# Reading a nanobody interface with a Spirosoma receiver protein

The target is a response regulator receiver protein from Spirosoma, possibly a single domain of it. The binder is a 120-residue nanobody. All structures and binding effects described here come from computation rather than experiment.

Target sequence: MRQATNPLIYVVDDDPYHLELVNYIFRRYHAHCKLRCFNDGTDMLFHLTHQLDRQLPNLILLDWNMPVMAGNHVLELLRMDSQWQSIPVVVLSNSEVDKDRARSYHLGGRAFIAKAETLQELIDTIALILELWLA

Starting nanobody: EVQLVESGGGLVQPGGSLRLSCTTSTSIDSIFKMGWYRQAPGKQRELVASISFTGSTNYADSMKGRFTISRDNARNTVFLEMNNLTTEDTAVYYCNAQLIEDTMEKTDYWGQGTQVTVSS

Backbone model:
């Protein structure tokens, strides 16, 4: 069921090729979504702080394993702001360590999902995320 | 499997123009990036221009704004407009398509090439 005309989605991942793949999937299969990609959590937080999109994103896809600002630190900062803590955040991780999953949920993440290893898995994962968390 | 068919090559005088076309066997909407490369005898194949699935274009520095890549998604065709041609542009021009495999790796597909000859 469609809830917004053009939902805004932020994607944060330090791997530029993964961002290209996600962008490709959205353009091909979810063209109604407005996608904003960030290589760094600090760039995304700058966007939120300065309200550059004049709206909050409807969903954030957050890479857990980032070298400059790790995903747990991004979650910590998001939960500190009353406007930002209501934004659903789905965390993507290269490996699912139980400790990391528990920590993600403690910090307010809505889901903790292993990064896809194939293009079809990534397509399916994005579709499921949108169905569950964008509605 | 993607098949690419180039056309529009031929003989042209210096200062002239040509338009190359490349038609694909699959929908351009499903292709990650398309491009034109060229190869002169005894030289390596080099990028001329590319256009991504977003429409973003990239040109080799040596083209100096003389070449324009564009696409027509409805006709599954990519074009290269070449203006102010010189003898240095003489080469076989190849259409290229990059697809993303299920492994998430890019695979390149090539056409057979079309000869462009710039001669007075």
């Amino acid at each position: 069921m469609r809830q917004a005309t053009n939902p805004l989605i932020y994607v944060v991942d330090d791997d530029p090729y993964h961002l290209e793949l996600v962008n490709y999937i959205f353009r091909r299969y979810h063209a109604h979504c407005k996608l904003r990609c960030f290589n760094d959590g600090t760039d995304m937080l700058f966007h939120l702080t300065h309200q550059l999109d004049r709206q909050l994103p409807n969903l954030i896809l957050l890479d857990w394993n980032m070298p400059v600002m790790a995903g747990n630190h991004v979650l910590e900062l998001l939960r500190m702001d009353s406007q930002w803590q209501s934004i659903p955040v789905v965390v993507l991780s290269n490996s699912e360590v139980d400790k990391d999953r528990a920590r993600s949920y403690h910090l307010g993440g809505r889901a903790f999902i292993a990064k896809a290893e194939t293009l079809q898995e990534l397509i399916d994962t994005i579709a499921l995320i949108l169905e569950l968390w964008l509605a | 499997e993607v098949q690419l068919v180039e056309s529009g090559g031929g003989l042209v005088q210096p200062g002239g123009s040509l338009r190359l076309s490349c038609t694909t066997s699959t929908s351009i909407d499903s292709i990650f990036k398309m491009g034109w490369y060229r190869q002169a005898p005894g030289k390596q194949r080099e990028l001329v221009a590319s256009i991504s699935f977003t429409g973003s274009t990239n040109y080799a520095d040596s083209m100096k704004g003389r070449f324009t890549i564009s696409r027509d998604n409805a006709r599954n065709t990519v074009f290269l407009e070449m203006n102010n041609l010189t003898t240095e542009d003489t080469a076989v021009y190849y259409c290229n398509a990059q697809l993303i495999e299920d492994t998430m790796e890019k695979t390149d597909y090539w056409g057979q090439g079309t000869q462009v000859t710039v001669s007075s």

Numbering runs sequentially along each chain, without an antibody scheme. In the starting model, the binder's CDR1 and CDR2 loops face a target helix: Phe32 rests on its Glu20 and Tyr24, and Phe53 on its Asn23, Tyr24 and Arg27. From CDR3, Ile100 and Met104 cover target Leu21 and Leu119, while Asp102 hydrogen-bonds to the target backbone. Each mutant is compared with the parent sequence, the best design up to that point.

## 1. Positions 53 and 103

How does Phe53→Leu/Thr103→Val fare?

Prediction: It underperforms badly in silico, with no reliable pose. Leucine removes the ring that lies against target Asn23, Tyr24 and Arg27, whereas Thr103 only grazes target Glu117. Lost packing is a plausible cause, but the substitutions are not separated.

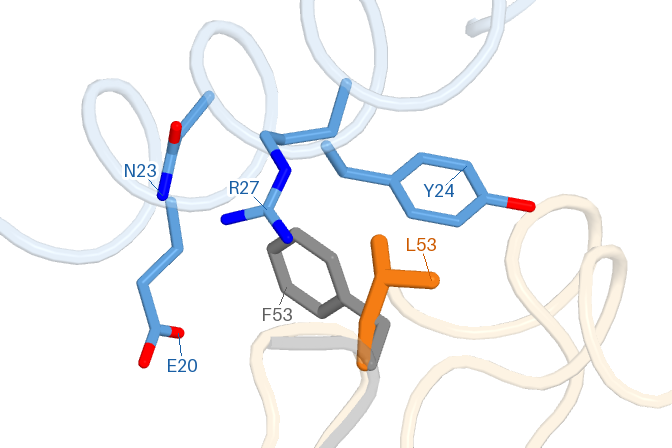
Phe53→Leu overlaid on the parent's pose near target Glu20, Asn23, Tyr24 and Arg27, with the old side chain gray, the new one orange and target residues blue. In every panel, a dashed line is a polar contact in that particular model; the description keeps to bonds found in a majority of the models.

## 2. Positions 30 and 102

What follows from Ser30→Asn/Asp102→Val?

Prediction: The mutant comes out far behind and cannot be placed confidently. In the parent, Ser30 makes a backbone hydrogen bond with target Tyr24. Asp102 pairs backbones with target Leu119 and also bonds to the backbone of Gln120, a polar role that valine's side chain cannot fill.

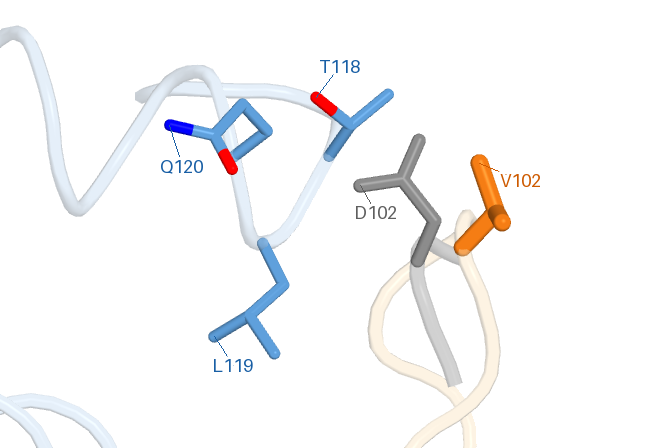
Asp102→Val beside target Thr118, Leu119 and Gln120.

## 3. Positions 54 and 106

What does Thr54→Asp/Lys106→Thr do?

Prediction: The modelled interaction gets stronger, and this mutant becomes the parent sequence. Position 54 trades packing on target Arg27 for a hydrogen bond to Asn23. The shorter Thr106 still touches target Tyr17, which binder Phe32 now reaches too, while Met104 loses target Ala116. Either substitution could supply the gain.

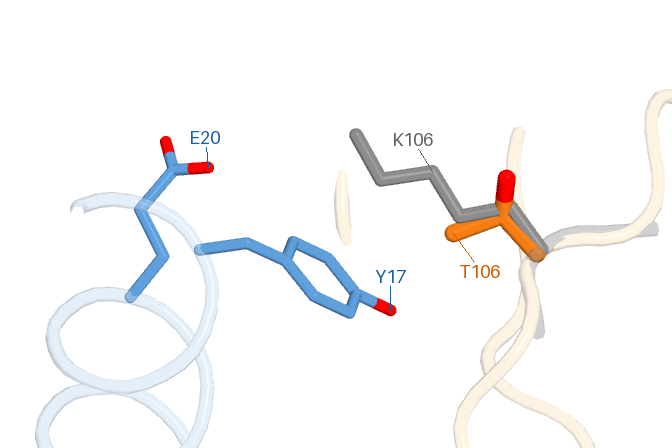
Lys106→Thr with target Tyr17 and Glu20.

## 4. Positions 29, 32 and 53

How does Asp29→Tyr/Phe32→Arg/Phe53→Asp compare?

Prediction: It falls far behind. Arg32 and Asp53 form salt bridges with target Glu20 and Arg27, but position 32 gives up target Tyr17 and Tyr24, and binder Ser30 loses its hydrogen bond. Position 29 makes no lasting contact either way. Exposed charge pairs apparently cannot repay the lost aromatic packing.

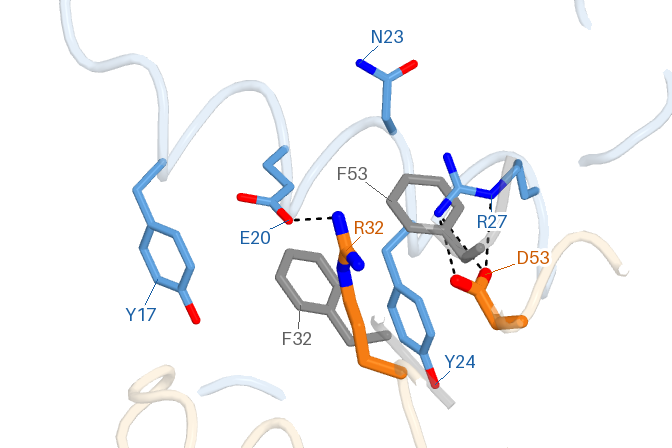
Phe53→Asp and Phe32→Arg among target Tyr17, Glu20, Asn23, Tyr24 and Arg27.

## 5. Positions 100 and 104

What is the effect of Ile100→Val/Met104→Tyr?

Prediction: The modelled interaction gets much weaker. Val100 keeps target Leu21 and Leu119 but no longer reaches Tyr24, and binder Thr106 leaves target Tyr17. Tyr104 retains methionine's contacts and adds hydrogen bonds to the target backbone at Ala116 and Thr118, so the contacts alone do not explain so large a drop.

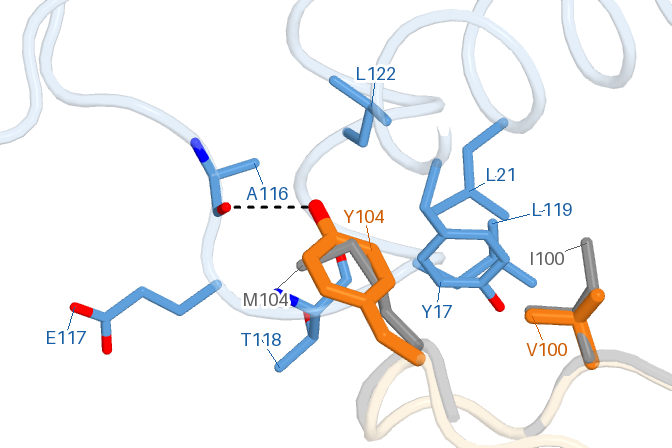
Met104→Tyr and Ile100→Val with target Tyr17, Leu21, Ala116, Thr118 and Leu119.

## 6. Positions 100 and 101

Where does Ile100→Val/Glu101→Ala land?

Prediction: It outperforms the parent sequence in silico and replaces it. Val100 again covers target Leu21 and Leu119, position 101 still only brushes Leu119, and binder Phe53 gains target Glu20. These shifts do not clearly explain the gain. Since valine is tolerated here, Tyr104 is the likelier culprit in mutant 5, perhaps being too rigid for methionine's niche.

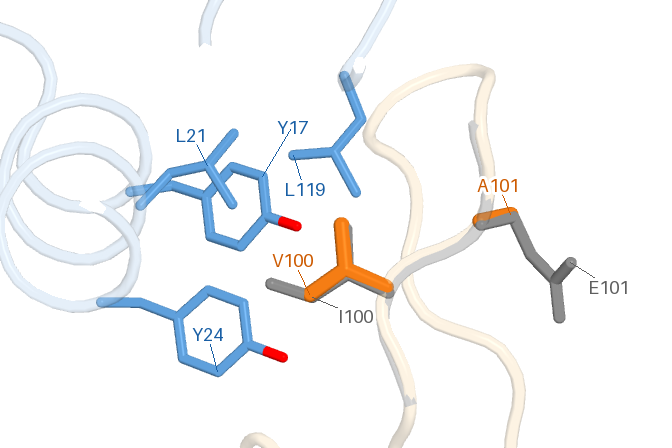
Ile100→Val and Glu101→Ala near target Tyr17, Leu21, Tyr24 and Leu119.

## 7. Positions 102 and 106

What happens with Asp102→Gly/Thr106→Gln?

Prediction: The mutant underperforms by a wide margin, and its placement is uncertain. Glycine removes the side chain that bonds to target Gln120 and may loosen the backbone pairing with Leu119. Glutamine simultaneously alters the residue resting on target Tyr17.

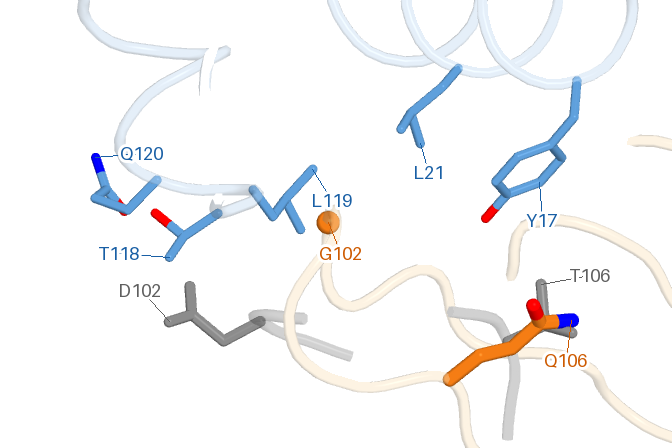
Asp102→Gly and Thr106→Gln overlaid on the parent's pose near target Tyr17, Leu21, Thr118, Leu119 and Gln120.

## 8. Positions 30, 33 and 53

What comes of Ser30→Glu/Lys33→Arg/Phe53→Asn?

Prediction: This mutant comes out ahead and is carried forward as the parent sequence. Glu30 keeps the backbone bond with target Tyr24 and reaches Arg28. Arg33 forms a salt bridge with target Glu20, which lysine scarcely touched. Asn53 packs less widely than phenylalanine but stays on target Tyr24 and hydrogen-bonds with Arg27.

Binder Ser52 and Asp54 also pick up bonds to target Glu20 and Asn23, respectively. The polar network as a whole probably helps, with Phe32 still providing aromatic packing.

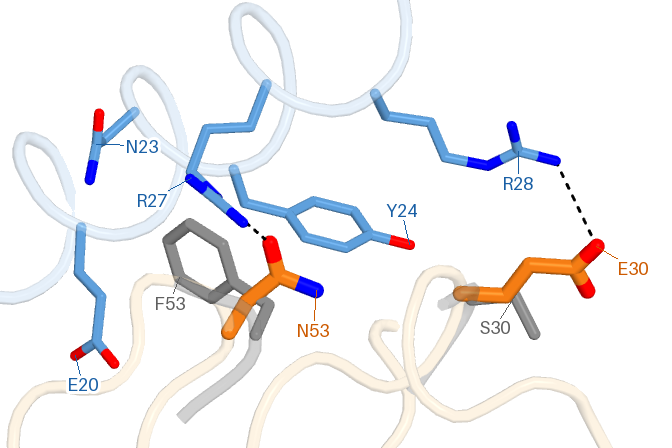
Phe53→Asn and Ser30→Glu along target Glu20, Asn23, Tyr24, Arg27 and Arg28.

## 9. Positions 32 and 53

How does Phe32→Tyr/Asn53→Tyr perform?

Prediction: The modelled interaction weakens. Tyr32 bonds to target Glu20 but loses Tyr17 and Leu21. Tyr53 bonds to target Asn23 and the Glu20 backbone instead of Arg27. Binder Ser52 and Asp54 lose their hydrogen bonds, so the new bonds seem merely to displace existing ones while hydrophobic coverage at 32 shrinks.

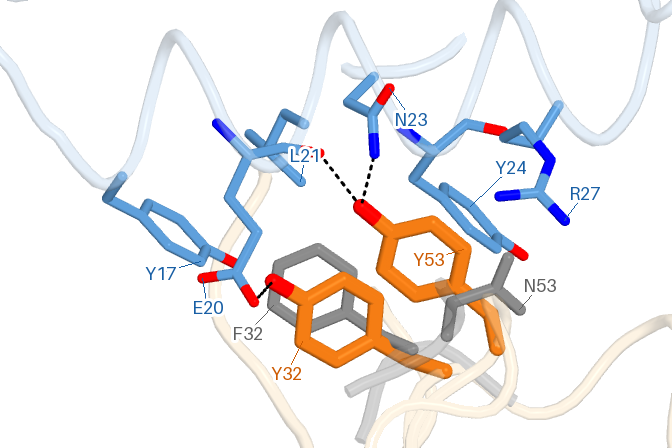
Asn53→Tyr and Phe32→Tyr with target Tyr17, Glu20, Leu21, Asn23, Tyr24 and Arg27.

## 10. Positions 53 and 102

What does Asn53→Gln/Asp102→Ile bring?

Prediction: It trails the parent sequence by a long way. Glutamine, one carbon longer, stays on target Tyr24 but loses both hydrogen bonds with Arg27. Ile102 preserves the contacts with target Thr118 and Leu119, although it removes a charge. The lost bonds may matter, but either substitution could contribute.

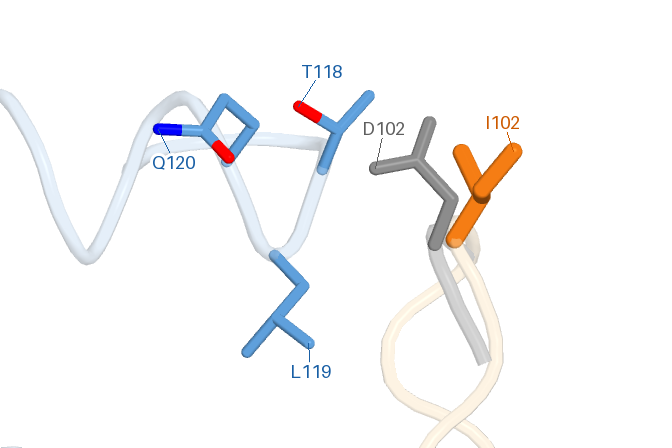
Asp102→Ile beside target Thr118, Leu119 and Gln120.

## 11. Positions 31, 52 and 53

How does the model treat Ile31→Asp/Ser52→Arg/Asn53→Arg?

Prediction: The mutant underperforms heavily, with no convincing docked arrangement. Ile31 hardly meets target Tyr24, but Ser52 and Asn53 bond with target Glu20 and Arg27. Two long, positive side chains could crowd this site and repel Arg27.

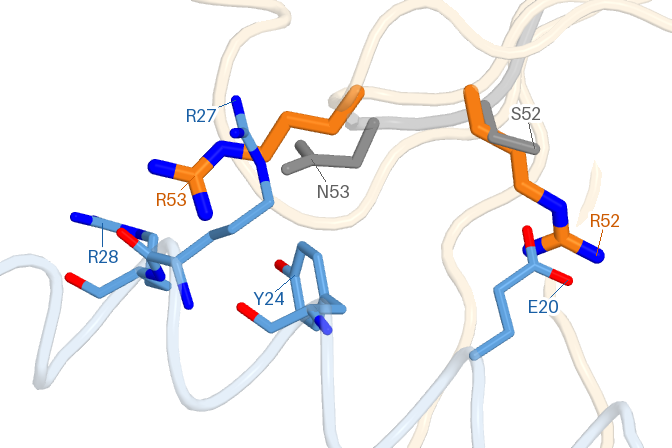
Asn53→Arg and Ser52→Arg overlaid on the parent's pose near target Glu20, Tyr24, Arg27 and Arg28.

## 12. Positions 30, 54 and 105

What results from Glu30→Arg/Asp54→Gly/Glu105→Ser?

Prediction: A much weaker modelled interaction. Arg30 keeps the backbone bond but puts positive charge beside target Arg28. Gly54 largely abandons target Asn23 and Arg27, and binder Ser52 loses its bond to target Glu20. Position 105 stays peripheral. Removing acidic groups near the target's arginines is a likely cost.

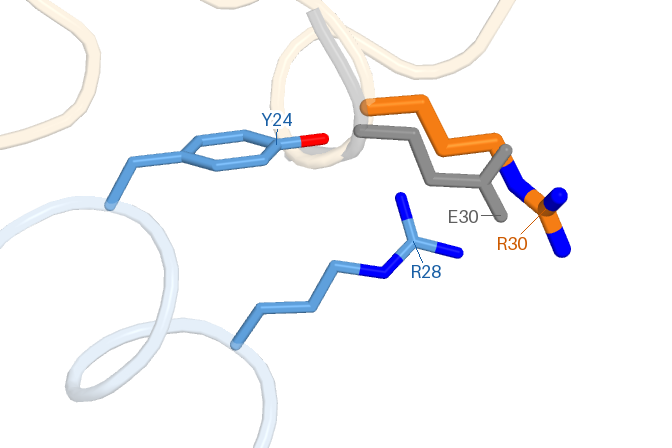
Glu30→Arg next to target Tyr24 and Arg28.

## 13. Positions 31 and 102

Where does Ile31→Met/Asp102→Ser stand?

Prediction: It comes out behind. Position 31 remains at the fringe of target Tyr24, which binder Val100 now contacts. Ser102 preserves backbone pairing with target Leu119 but loses packing on Thr118, suggesting that the backbone bond is only part of what this position supplies.

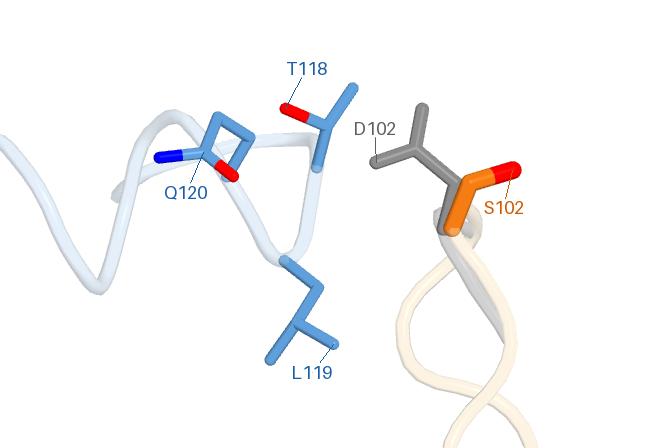
Asp102→Ser with target Thr118, Leu119 and Gln120.

## 14. Positions 32 and 54

What does Phe32→His/Asp54→Glu change?

Prediction: The mutant falls far behind, lacking a dependable pose. Histidine is more polar than the ring that spans target Tyr17, Glu20, Leu21 and Tyr24. Glutamate keeps aspartate's charge but may overshoot target Asn23. Both explanations are tentative.

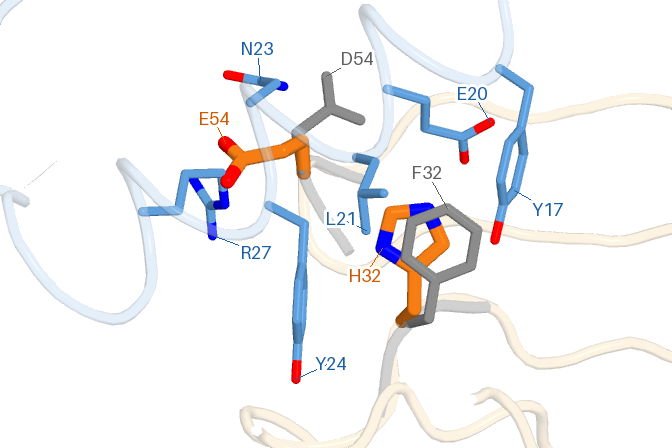
Phe32→His and Asp54→Glu overlaid on the parent's pose near target Tyr17, Glu20, Leu21, Asn23, Tyr24 and Arg27.

## 15. Positions 33 and 52

How does Arg33→His/Ser52→Asn turn out?

Prediction: It underperforms in silico. Both the salt bridge from 33 and the hydrogen bond from 52 to target Glu20 disappear. Histidine is shorter and mostly uncharged, and asparagine is bulkier than serine, so probably neither is well placed to meet that carboxylate.

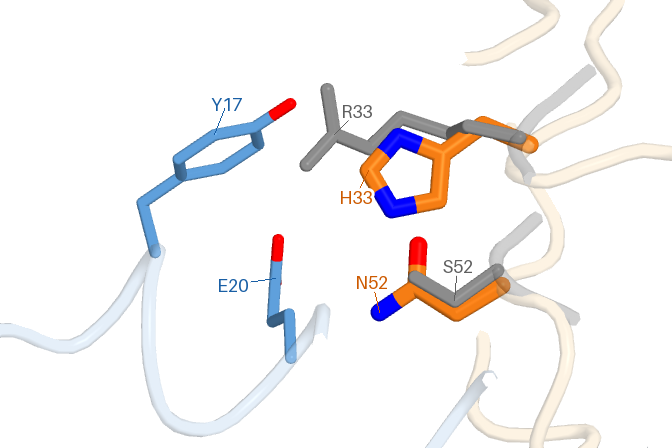
Arg33→His and Ser52→Asn near target Tyr17 and Glu20.

## 16. Positions 32 and 102

What is the outcome of Phe32→Tyr/Asp102→Thr?

Prediction: It comes out far behind, and no pose is trustworthy. Tyrosine adds a hydroxyl to the ring that covers target Tyr17 and Leu21. Threonine branches next to the backbone that pairs with target Leu119, as valine and isoleucine do. Either could disturb the fit.

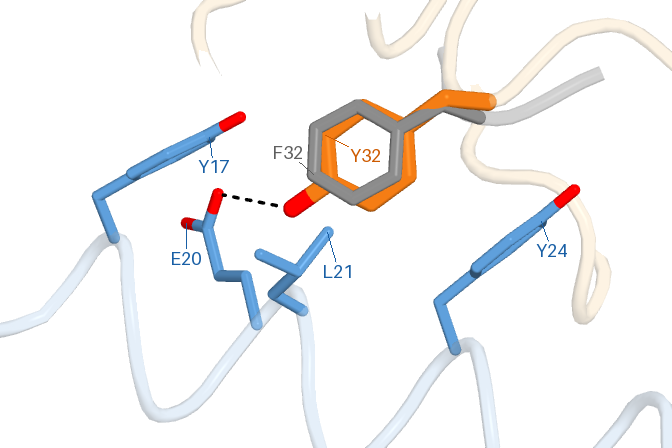
Phe32→Tyr among target Tyr17, Glu20, Leu21 and Tyr24.

## What the target wants

Mutant 8 is the best design overall, carrying Ser30→Glu/Lys33→Arg/Phe53→Asn/Thr54→Asp/Ile100→Val/Glu101→Ala/Lys106→Thr. It far outperforms the starting design in silico, and its predicted interface has moderate confidence.

Final nanobody: EVQLVESGGGLVQPGGSLRLSCTTSTSIDEIFRMGWYRQAPGKQRELVASISNDGSTNYADSMKGRFTISRDNARNTVFLEMNNLTTEDTAVYYCNAQLVADTMETTDYWGQGTQVTVSS

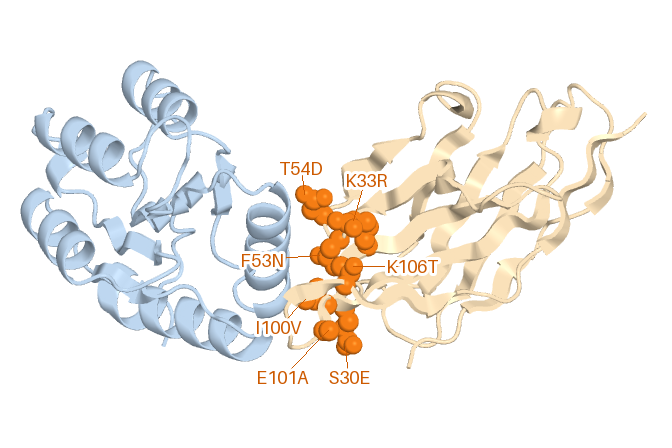
The whole final complex, with the target pale blue, the binder pale orange and side chains that differ from the start as orange spheres.

The predictions favor a hydrophobic center with a polar rim, although every mutant combines substitutions, so individual preferences are inferences. At the center, binder Phe32 covers target Tyr17, Leu21 and Tyr24, an aliphatic residue at 100 meets Leu21 and Leu119, and flexible Met104 lies between Leu21 and the target's Glu117–Leu122 stretch. Binder Asp102 holds the backbone pairing with target Leu119, and every mutant that replaces it comes out behind.

On the rim, the predictions favor binder Arg33 and Ser52 for target Glu20, short polar Asn53 and Asp54 for target Arg27 and Asn23, and Glu30 beside target Arg28. They disfavor more polar replacements for Phe32, tyrosine at 104, glycine or branched residues at 102, and added positive charge near the target's two arginines.